The target is antibiotic biosynthesis monooxygenase from Actinomycetota.

Target sequence: MLVVIARVKALPEKADELAGLLAPLAAASRGDQGCRSYEFYRDVEDPTLFCSVETWDSRADLDAHMGQSHTTDALGRLPGMVAGAPTIHAHEVSASTQVA

Starting minibinder sequence: SKREKEIEKILESFPEGRELLKEIKKFPPKERRSIFKFLDSLLQSNPEFKRKVLSGDPLARKWFKEVPEIYINLKRQ

Predicted complex (target, then binder):
């Protein structure tokens, strides 16, 4: 199982436009094979900062997701909206336990 | 393939693209085909972005290198 965290920072005047791009991406991504969860969050201290928290069954499923049209469309629309390319980290996890 | 040759031609047309092509060529053939498929999907789903890359827009060309690097780095993990 993979936990994926992606971070991207909007240009100040583009933050709402970026949110409008990322919300449909999250919705479509939840339908991808092996996606267990996919949400974008907006930072409470810096409203230009966006973070996804995603869970995937396998690395192969994440790789396939990166090639989906909803993913590549969103990535191609980021120029002009963001301060830099997104950073994406995948964390291999052996277990997940609810503690609260 | 014809699509792969088209992508290579685009990449060879500017310095950032040539750098990306060097990195792609380090992968085994299966992974290279996967990376080229990603690049093709990126351009086909984003006609305005494709137009800007082809016309020489500096930001678009920078992004055409950097966005695929996200995909490439995921394959290395």
């Amino acid at each position: 199982m993979l936990v994926v965290i992606a971070r991207v920072k909007a240009l100040p005047e583009k933050a709402d436009e970026l949110a409008g791009l990322l919300a449909p991406l999250a919705a479509a991504s939840r339908g991808d094979q092996g996606c267990r969860s996919y949400e974008f969050y907006r930072d409470v201290e810096d409203p230009t900062l966006f973070c996804s928290v995603e869970t995937w069954d396998s690395r192969a499923d994440l790789d396939a997701h990166m090639g989906q049209s909803h993913t590549t469309d969103a990535l191609g629309r980021l120029p002009g909206m963001v301060a830099g390319a997104p950073t994406i980290h995948a964390h291999e996890v052996s277990a997940s336990t609810q503690v609260a | 393939s014809k699509r792969e040759k088209e992508i290579e031609k685009i990449l060879e047309s500017f310095p950032e693209g040539r750098e990306l092509l060097k990195e792609i060529k380090k992968f085994p053939p299966k992974e290279r085909r996967s990376i080229f498929k990603f690049l093709d999907s990126l351009l086909q789903s984003n006609p305005e972005f494709k137009r800007k890359v082809l016309s020489g827009d500096p930001l678009a060309r920078k992004w055409f290198k950097e966005v695929p690097e996200i995909y490439i780095n995921l394959k290395r993990q």

All structures and binding outcomes here are predicted by a computer model rather than measured.

The starting binder is the first working design. Its L74, in helix 5, rests against target M66 and makes a backbone hydrogen bond to target R59. What does L74→D do?

The mutant is less likely to bind, by the model, and is set aside. It has no reliable placement on the target, but a short, charged side chain is probably a poor partner for nonpolar methionine.

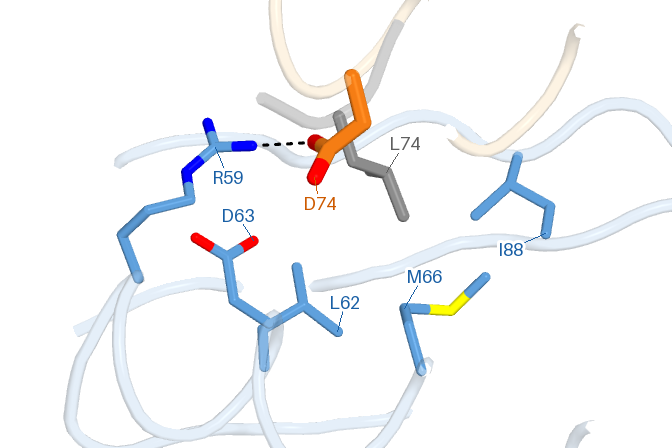
L74→D is shown with the old side chain in gray, the new one in orange, and target R59, L62, D63, M66 and I88 in blue. Each close-up shows one of several predicted models, with close polar atoms joined by dashes; the description keeps to bonds found in a majority of the models.

Binder S41, in helix 3, only grazes target G67 and T72. How does S41→I fare?

Predicted binding is about the same, so S41 stays. Isoleucine does settle against target T72, but this contact seems to add little.

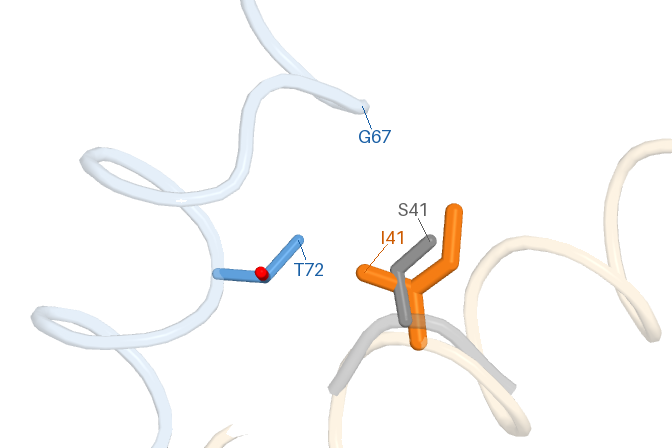
S41→I is shown beside target G67 and T72.

In helix 5, binder E66 just brushes target A85. What follows from E66→Y?

The model sees little difference, and E66 is retained. The tyrosine lies against target A85, which suggests that covering more of this small side chain is not enough to matter.

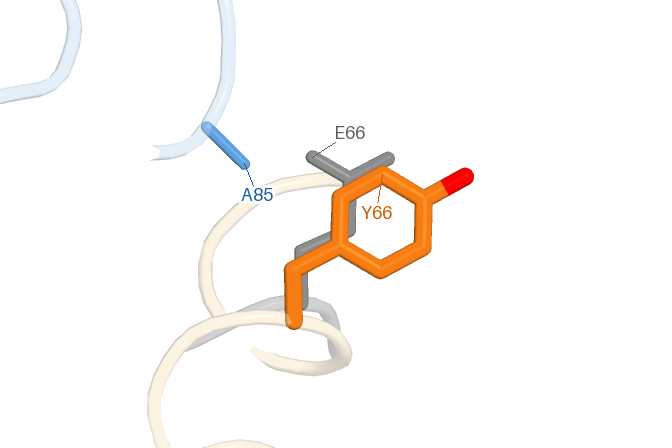
E66→Y appears next to target A85.

Binder F38, in helix 3, sits against target M66, T72 and L75. The binder's loop residue N46 hydrogen-bonds to the backbone of target T72 and touches G76. What happens with F38→Y/N46→M?

The pair is predicted to diminish binding and is dropped. No dependable arrangement emerges. A hydroxyl in a largely nonpolar patch or the loss of asparagine's hydrogen bond could be responsible.

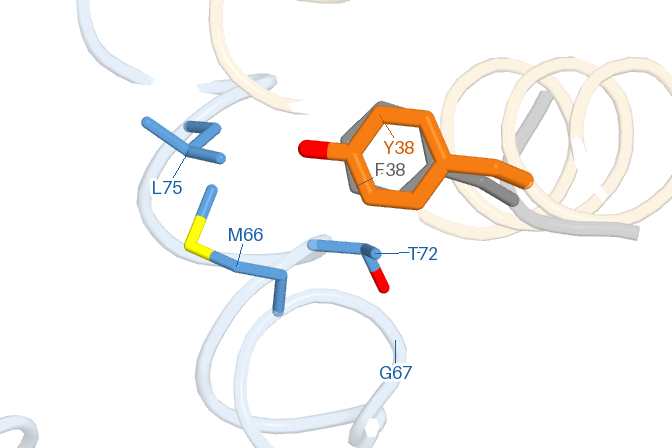
F38→Y is drawn with target M66, G67, T72 and L75.

What if N46→R/E66→W replaces both that loop contact with target T72 and G76 and the light touch on target A85?

Binding becomes less likely, by the model, and neither mutation is kept. The new contacts are uncertain. Arginine may be too long to reproduce asparagine's hydrogen bond, though the bulky tryptophan could also contribute.

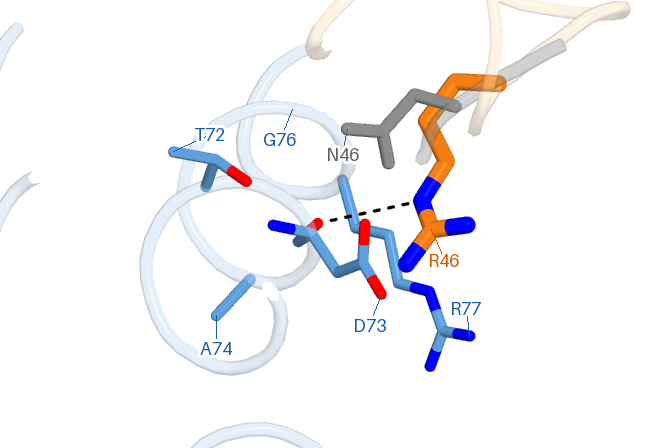
N46→R is shown near target T72, D73, G76 and R77.

F38→H/E66→A changes the ring facing target M66, T72 and L75, along with the glutamate near target A85. What is the effect?

The model predicts diminished binding, so the working design stands. It cannot place this mutant with confidence. Histidine is smaller and more polar than phenylalanine and may suit the patch poorly, but its effect is not separated from alanine's.

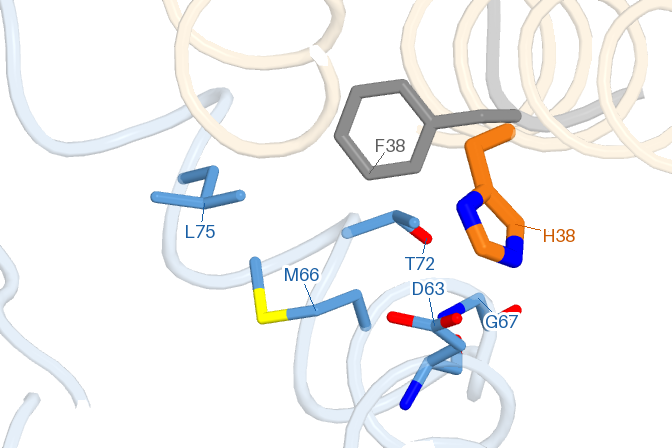
F38→H appears with target D63, M66, G67, T72 and L75.

Binder L42, in helix 3, leans on target T72. How does L42→H compare?

By the model, this mutant is less likely to bind, and L42 remains. With no trustworthy bound structure to inspect, one plausible reading is that the position needs a nonpolar side chain.

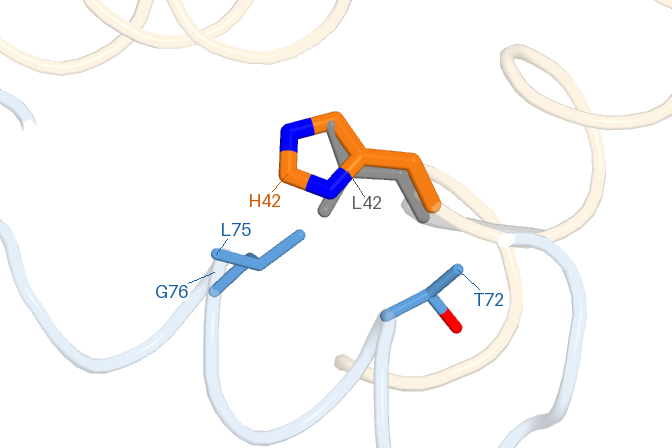
L42→H is drawn beside target T72, L75 and G76.

And what of L42→F, at the same spot against target T72?

Predicted binding holds steady, and leucine again stays. Phenylalanine contacts target T72, L75 and G76, while binder S41 gains a hydrogen bond to the backbone of target G67. Since a large ring fits, histidine's difficulty was probably polarity rather than size.

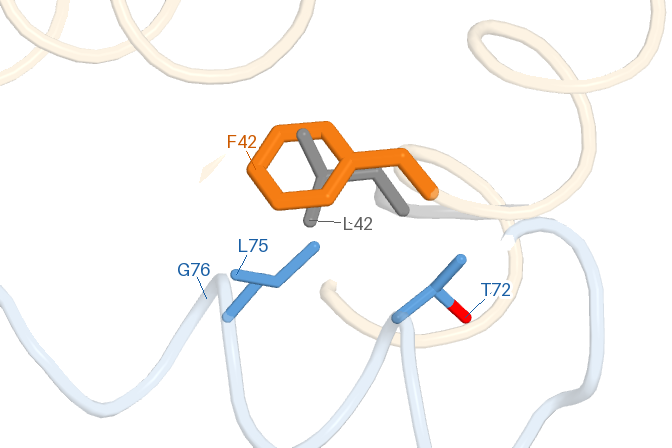
L42→F is shown with target T72, L75 and G76.

F38→Y/N46→Y puts tyrosines at the position facing target M66, T72 and L75 and at the loop contact with target T72 and G76. What results?

This combination is predicted to diminish binding and is discarded. Its position on the target is unresolved. Both mutants containing F38→Y have lost ground, but both also replace N46, so either site could be the cause.

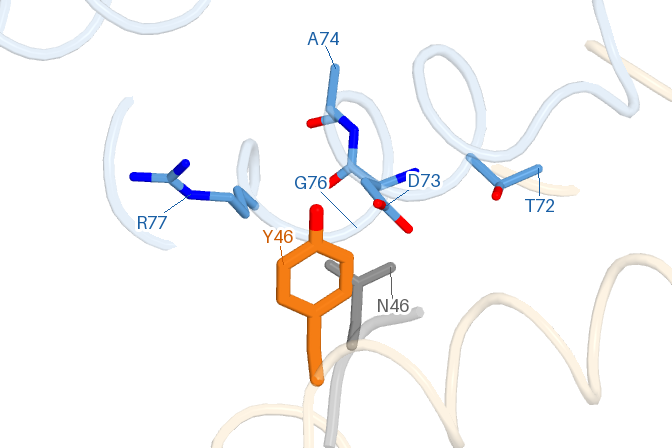
N46→Y appears near target T72, D73, G76 and R77.

Binder I70, in helix 5, nestles against target P86 and I88. What does I70→V change?

The predicted likelihood of binding hardly moves, and I70 is kept. The shorter valine still reaches target I88 but no longer P86, suggesting that the proline contact is dispensable.

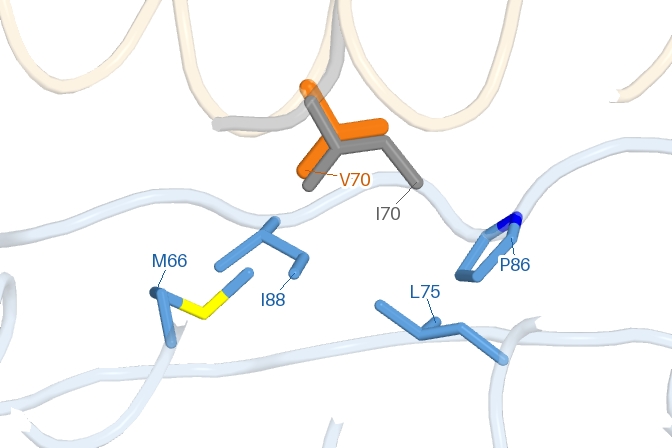
I70→V is drawn among target M66, L75, P86 and I88.

Binder S45, in helix 3, hydrogen-bonds to target T72 and touches D73, while its neighbor N46 meets target T72 and G76. How does S45→T/N46→I turn out?

The model rates it less likely to bind, so both mutations are left behind. No convincing complex forms. These branched side chains may crowd the target helix, or the asparagine may be missed, although N46 has not been changed alone.

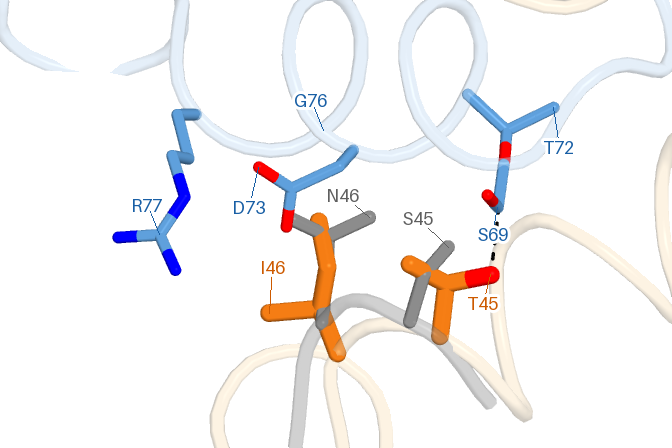
S45→T/N46→I is shown with target S69, T72, D73, G76 and R77.

Binder W63, in helix 5, spreads across target L78, P79, V82, G84, A85 and P86, while binder S41 skims target G67 and T72. What comes of S41→G/W63→Y?

The pair is predicted to boost binding greatly, and this mutant becomes the working design. Y63 hydrogen-bonds to the backbone of target L75 and stays against L78, P79 and A85, while G41 only grazes target T72 and D73.

Elsewhere, binder V67 gains contact with target A85, and binder L74 trades its backbone hydrogen bond for packing against target R59 and D63. Binder N46 and I70 lose their packing against target G76 and P86, respectively. Tyrosine's new hydrogen bond is an attractive explanation, but glycine may also help the helices settle, and neither can be credited alone.

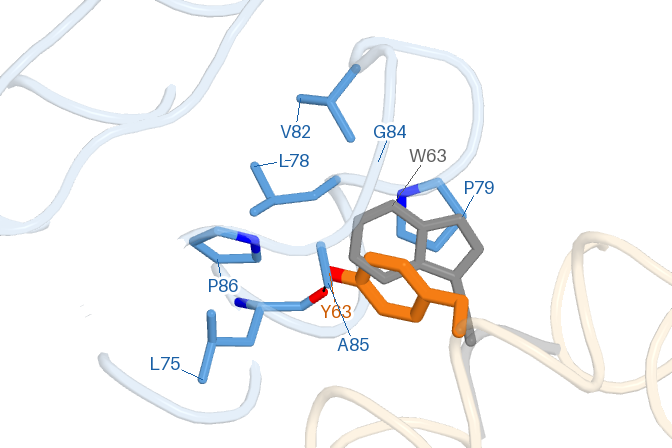
W63→Y appears among target L75, L78, P79, V82, G84, A85 and P86.

Binder E12 and S13, in helix 1, make no lasting contact with the target. What does E12→K/S13→G do?

Modelled binding stays level with the new working design, and the pair is not adopted. Neither new residue engages the target, which probably explains why even a charge reversal is tolerated.

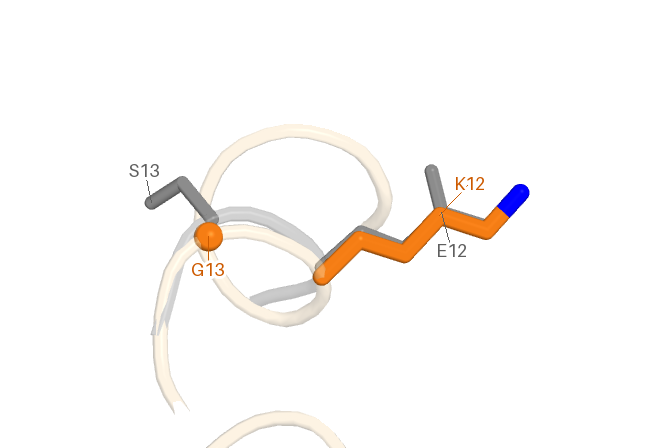
E12→K/S13→G is shown with no target residue close enough to draw.

Binder R61 lies in helix 5, also without a stable target contact. How does R61→W fare?

It is predicted to diminish binding, so R61 stays. Tryptophan makes no persistent contact either, and the interface does not explain the result.

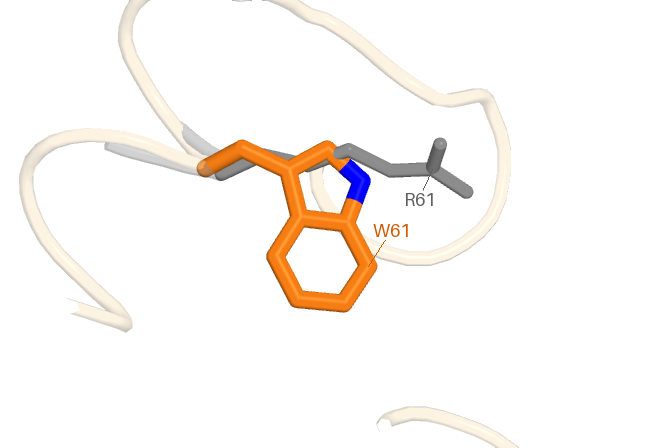
R61→W is drawn with no target residue nearby.

Binder F49, in helix 4, rests on P79 in a target loop. What happens with F49→L?

The mutant is less likely to bind, by the model, and is not kept. Leucine still touches target P79, and binder N46 regains its packing against target G76. A flat aromatic face may suit the proline ring better than a branched side chain does.

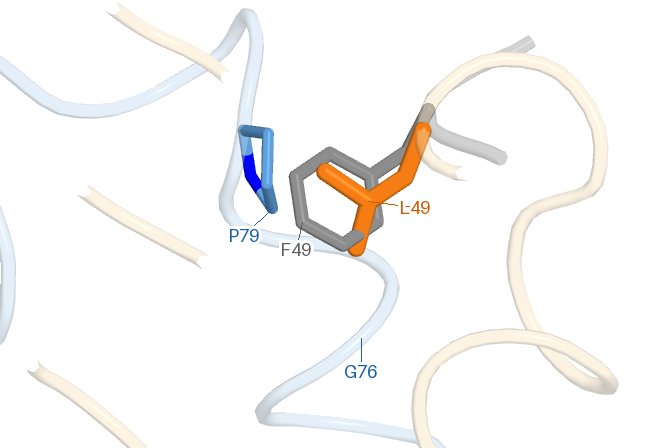
F49→L appears beside target G76 and P79.

In the working design, binder S45 lies against target D73. What is the effect of S45→A?

The model predicts a boost in binding, and A45 joins G41 and Y63 in the working design. Alanine contacts both target D73 and G76. Serine was no longer hydrogen-bonding to target T72, so removing its hydroxyl may spare the cost of burying an unpaired polar group. Alanine also favors helices.

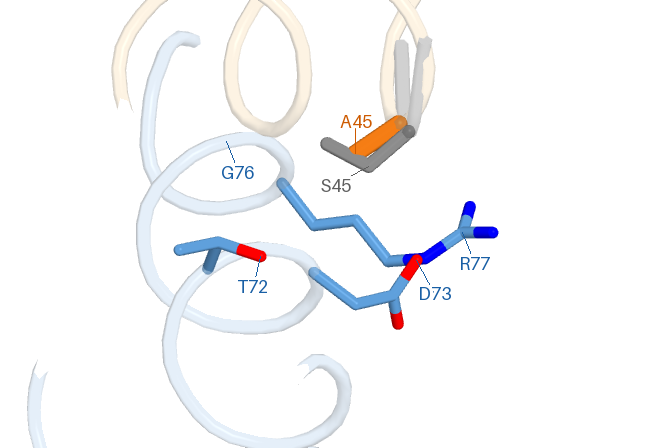
S45→A is shown with target T72, D73, G76 and R77.

With binder A45 now against target D73 and G76, what does A45→W bring?

Binding is far less likely, by the model, and alanine stays. Tryptophan touches target D73 but not G76. Binder L42 also loses target G76, and binder L74 loses target R59 and D63, although binder N46 and Y63 gain packing against target G76 and L75, respectively. The large ring probably keeps the helices from seating closely.

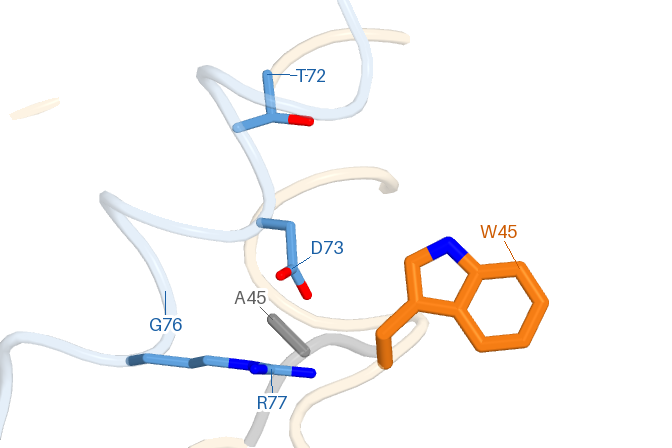
A45→W is drawn with target T72, D73, G76 and R77.

Binder Y63 hydrogen-bonds to the backbone of target L75 and contacts L78, P79 and A85, the last of which binder E66 brushes. How does Y63→L/E66→A compare?

It is predicted to diminish binding sharply and is rejected. L63 meets target V82, G84 and A85, while A66 still scarcely reaches A85. The binder shifts: its F38 leaves target M66 and T72, its L42 moves from target L75 to P79, and its L59 and I70 pick up target A83 and L75, respectively. Losing tyrosine's ring and hydrogen bond is the likelier cause, though E66→A may contribute.

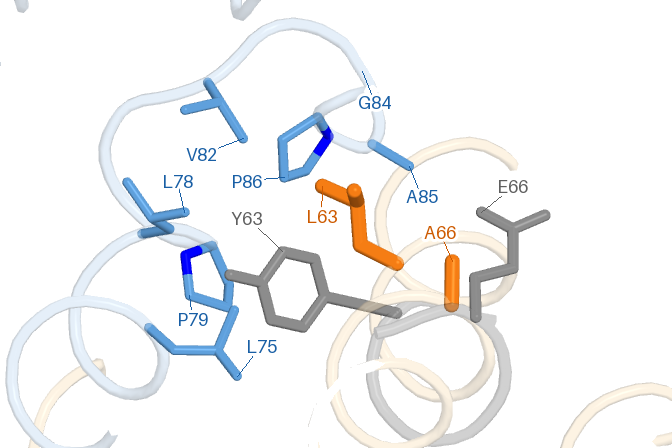
Y63→L/E66→A appears with target L75, L78, P79, V82, G84, A85 and P86.

Neither binder S13, in helix 1, nor binder E69, in helix 5, consistently touches the target. What follows from S13→G/E69→Q?

The prediction is essentially unchanged, and the working design stays as it is. The replacements also lack stable contacts, so these positions appear to matter little to the interface.

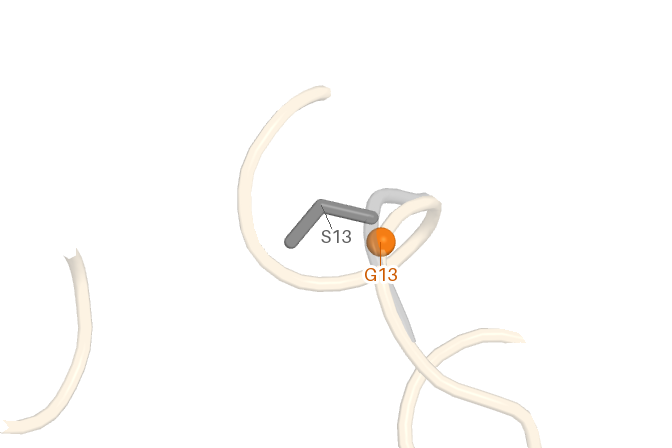
S13→G is shown with no target residue within drawing range.

The best design overall carries S41→G/S45→A/W63→Y and is far more likely to bind than the starting design, by the model, with a confidently predicted interface.

Final sequence: SKREKEIEKILESFPEGRELLKEIKKFPPKERRSIFKFLDGLLQANPEFKRKVLSGDPLARKYFKEVPEIYINLKRQ

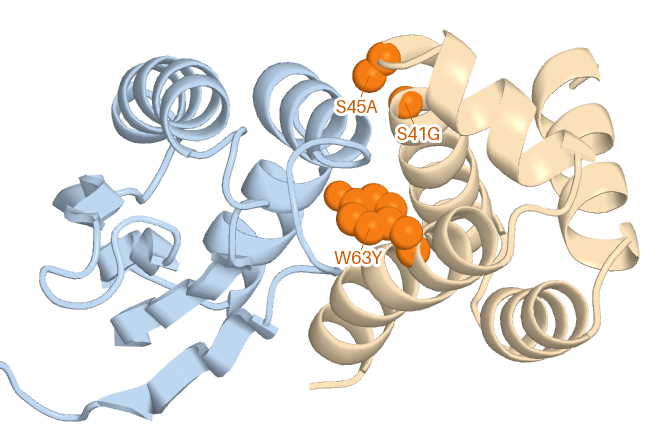
The final complex has the target in pale blue, the binder in pale orange, and side chains that differ from the start as orange spheres.

The predictions favor a largely nonpolar binder face. Binder F38 covers target M66, T72 and L75, while binder L42, where phenylalanine also serves, meets target L75 and G76. In helix 5, V67 contacts target L75 and A85, I70 (or valine) target I88, Y71 target M66, and L74 target R59, L62 and D63. Polar links complete the face: binder N46 hydrogen-bonds to the backbone of target G76, and binder K75 forms a salt bridge with target D63.

The model prefers a small alanine at binder position 45, an aromatic ring at 49 against target P79, and tyrosine at 63 reaching the backbone of target L75, introduced together with glycine at 41. It disfavors aspartate at binder position 74, histidine at 42, leucine at 49, and tryptophan at 45 or 61. On the less certain evidence of paired mutations, it also argues against polar rings at 38, leucine at 63 and replacing N46.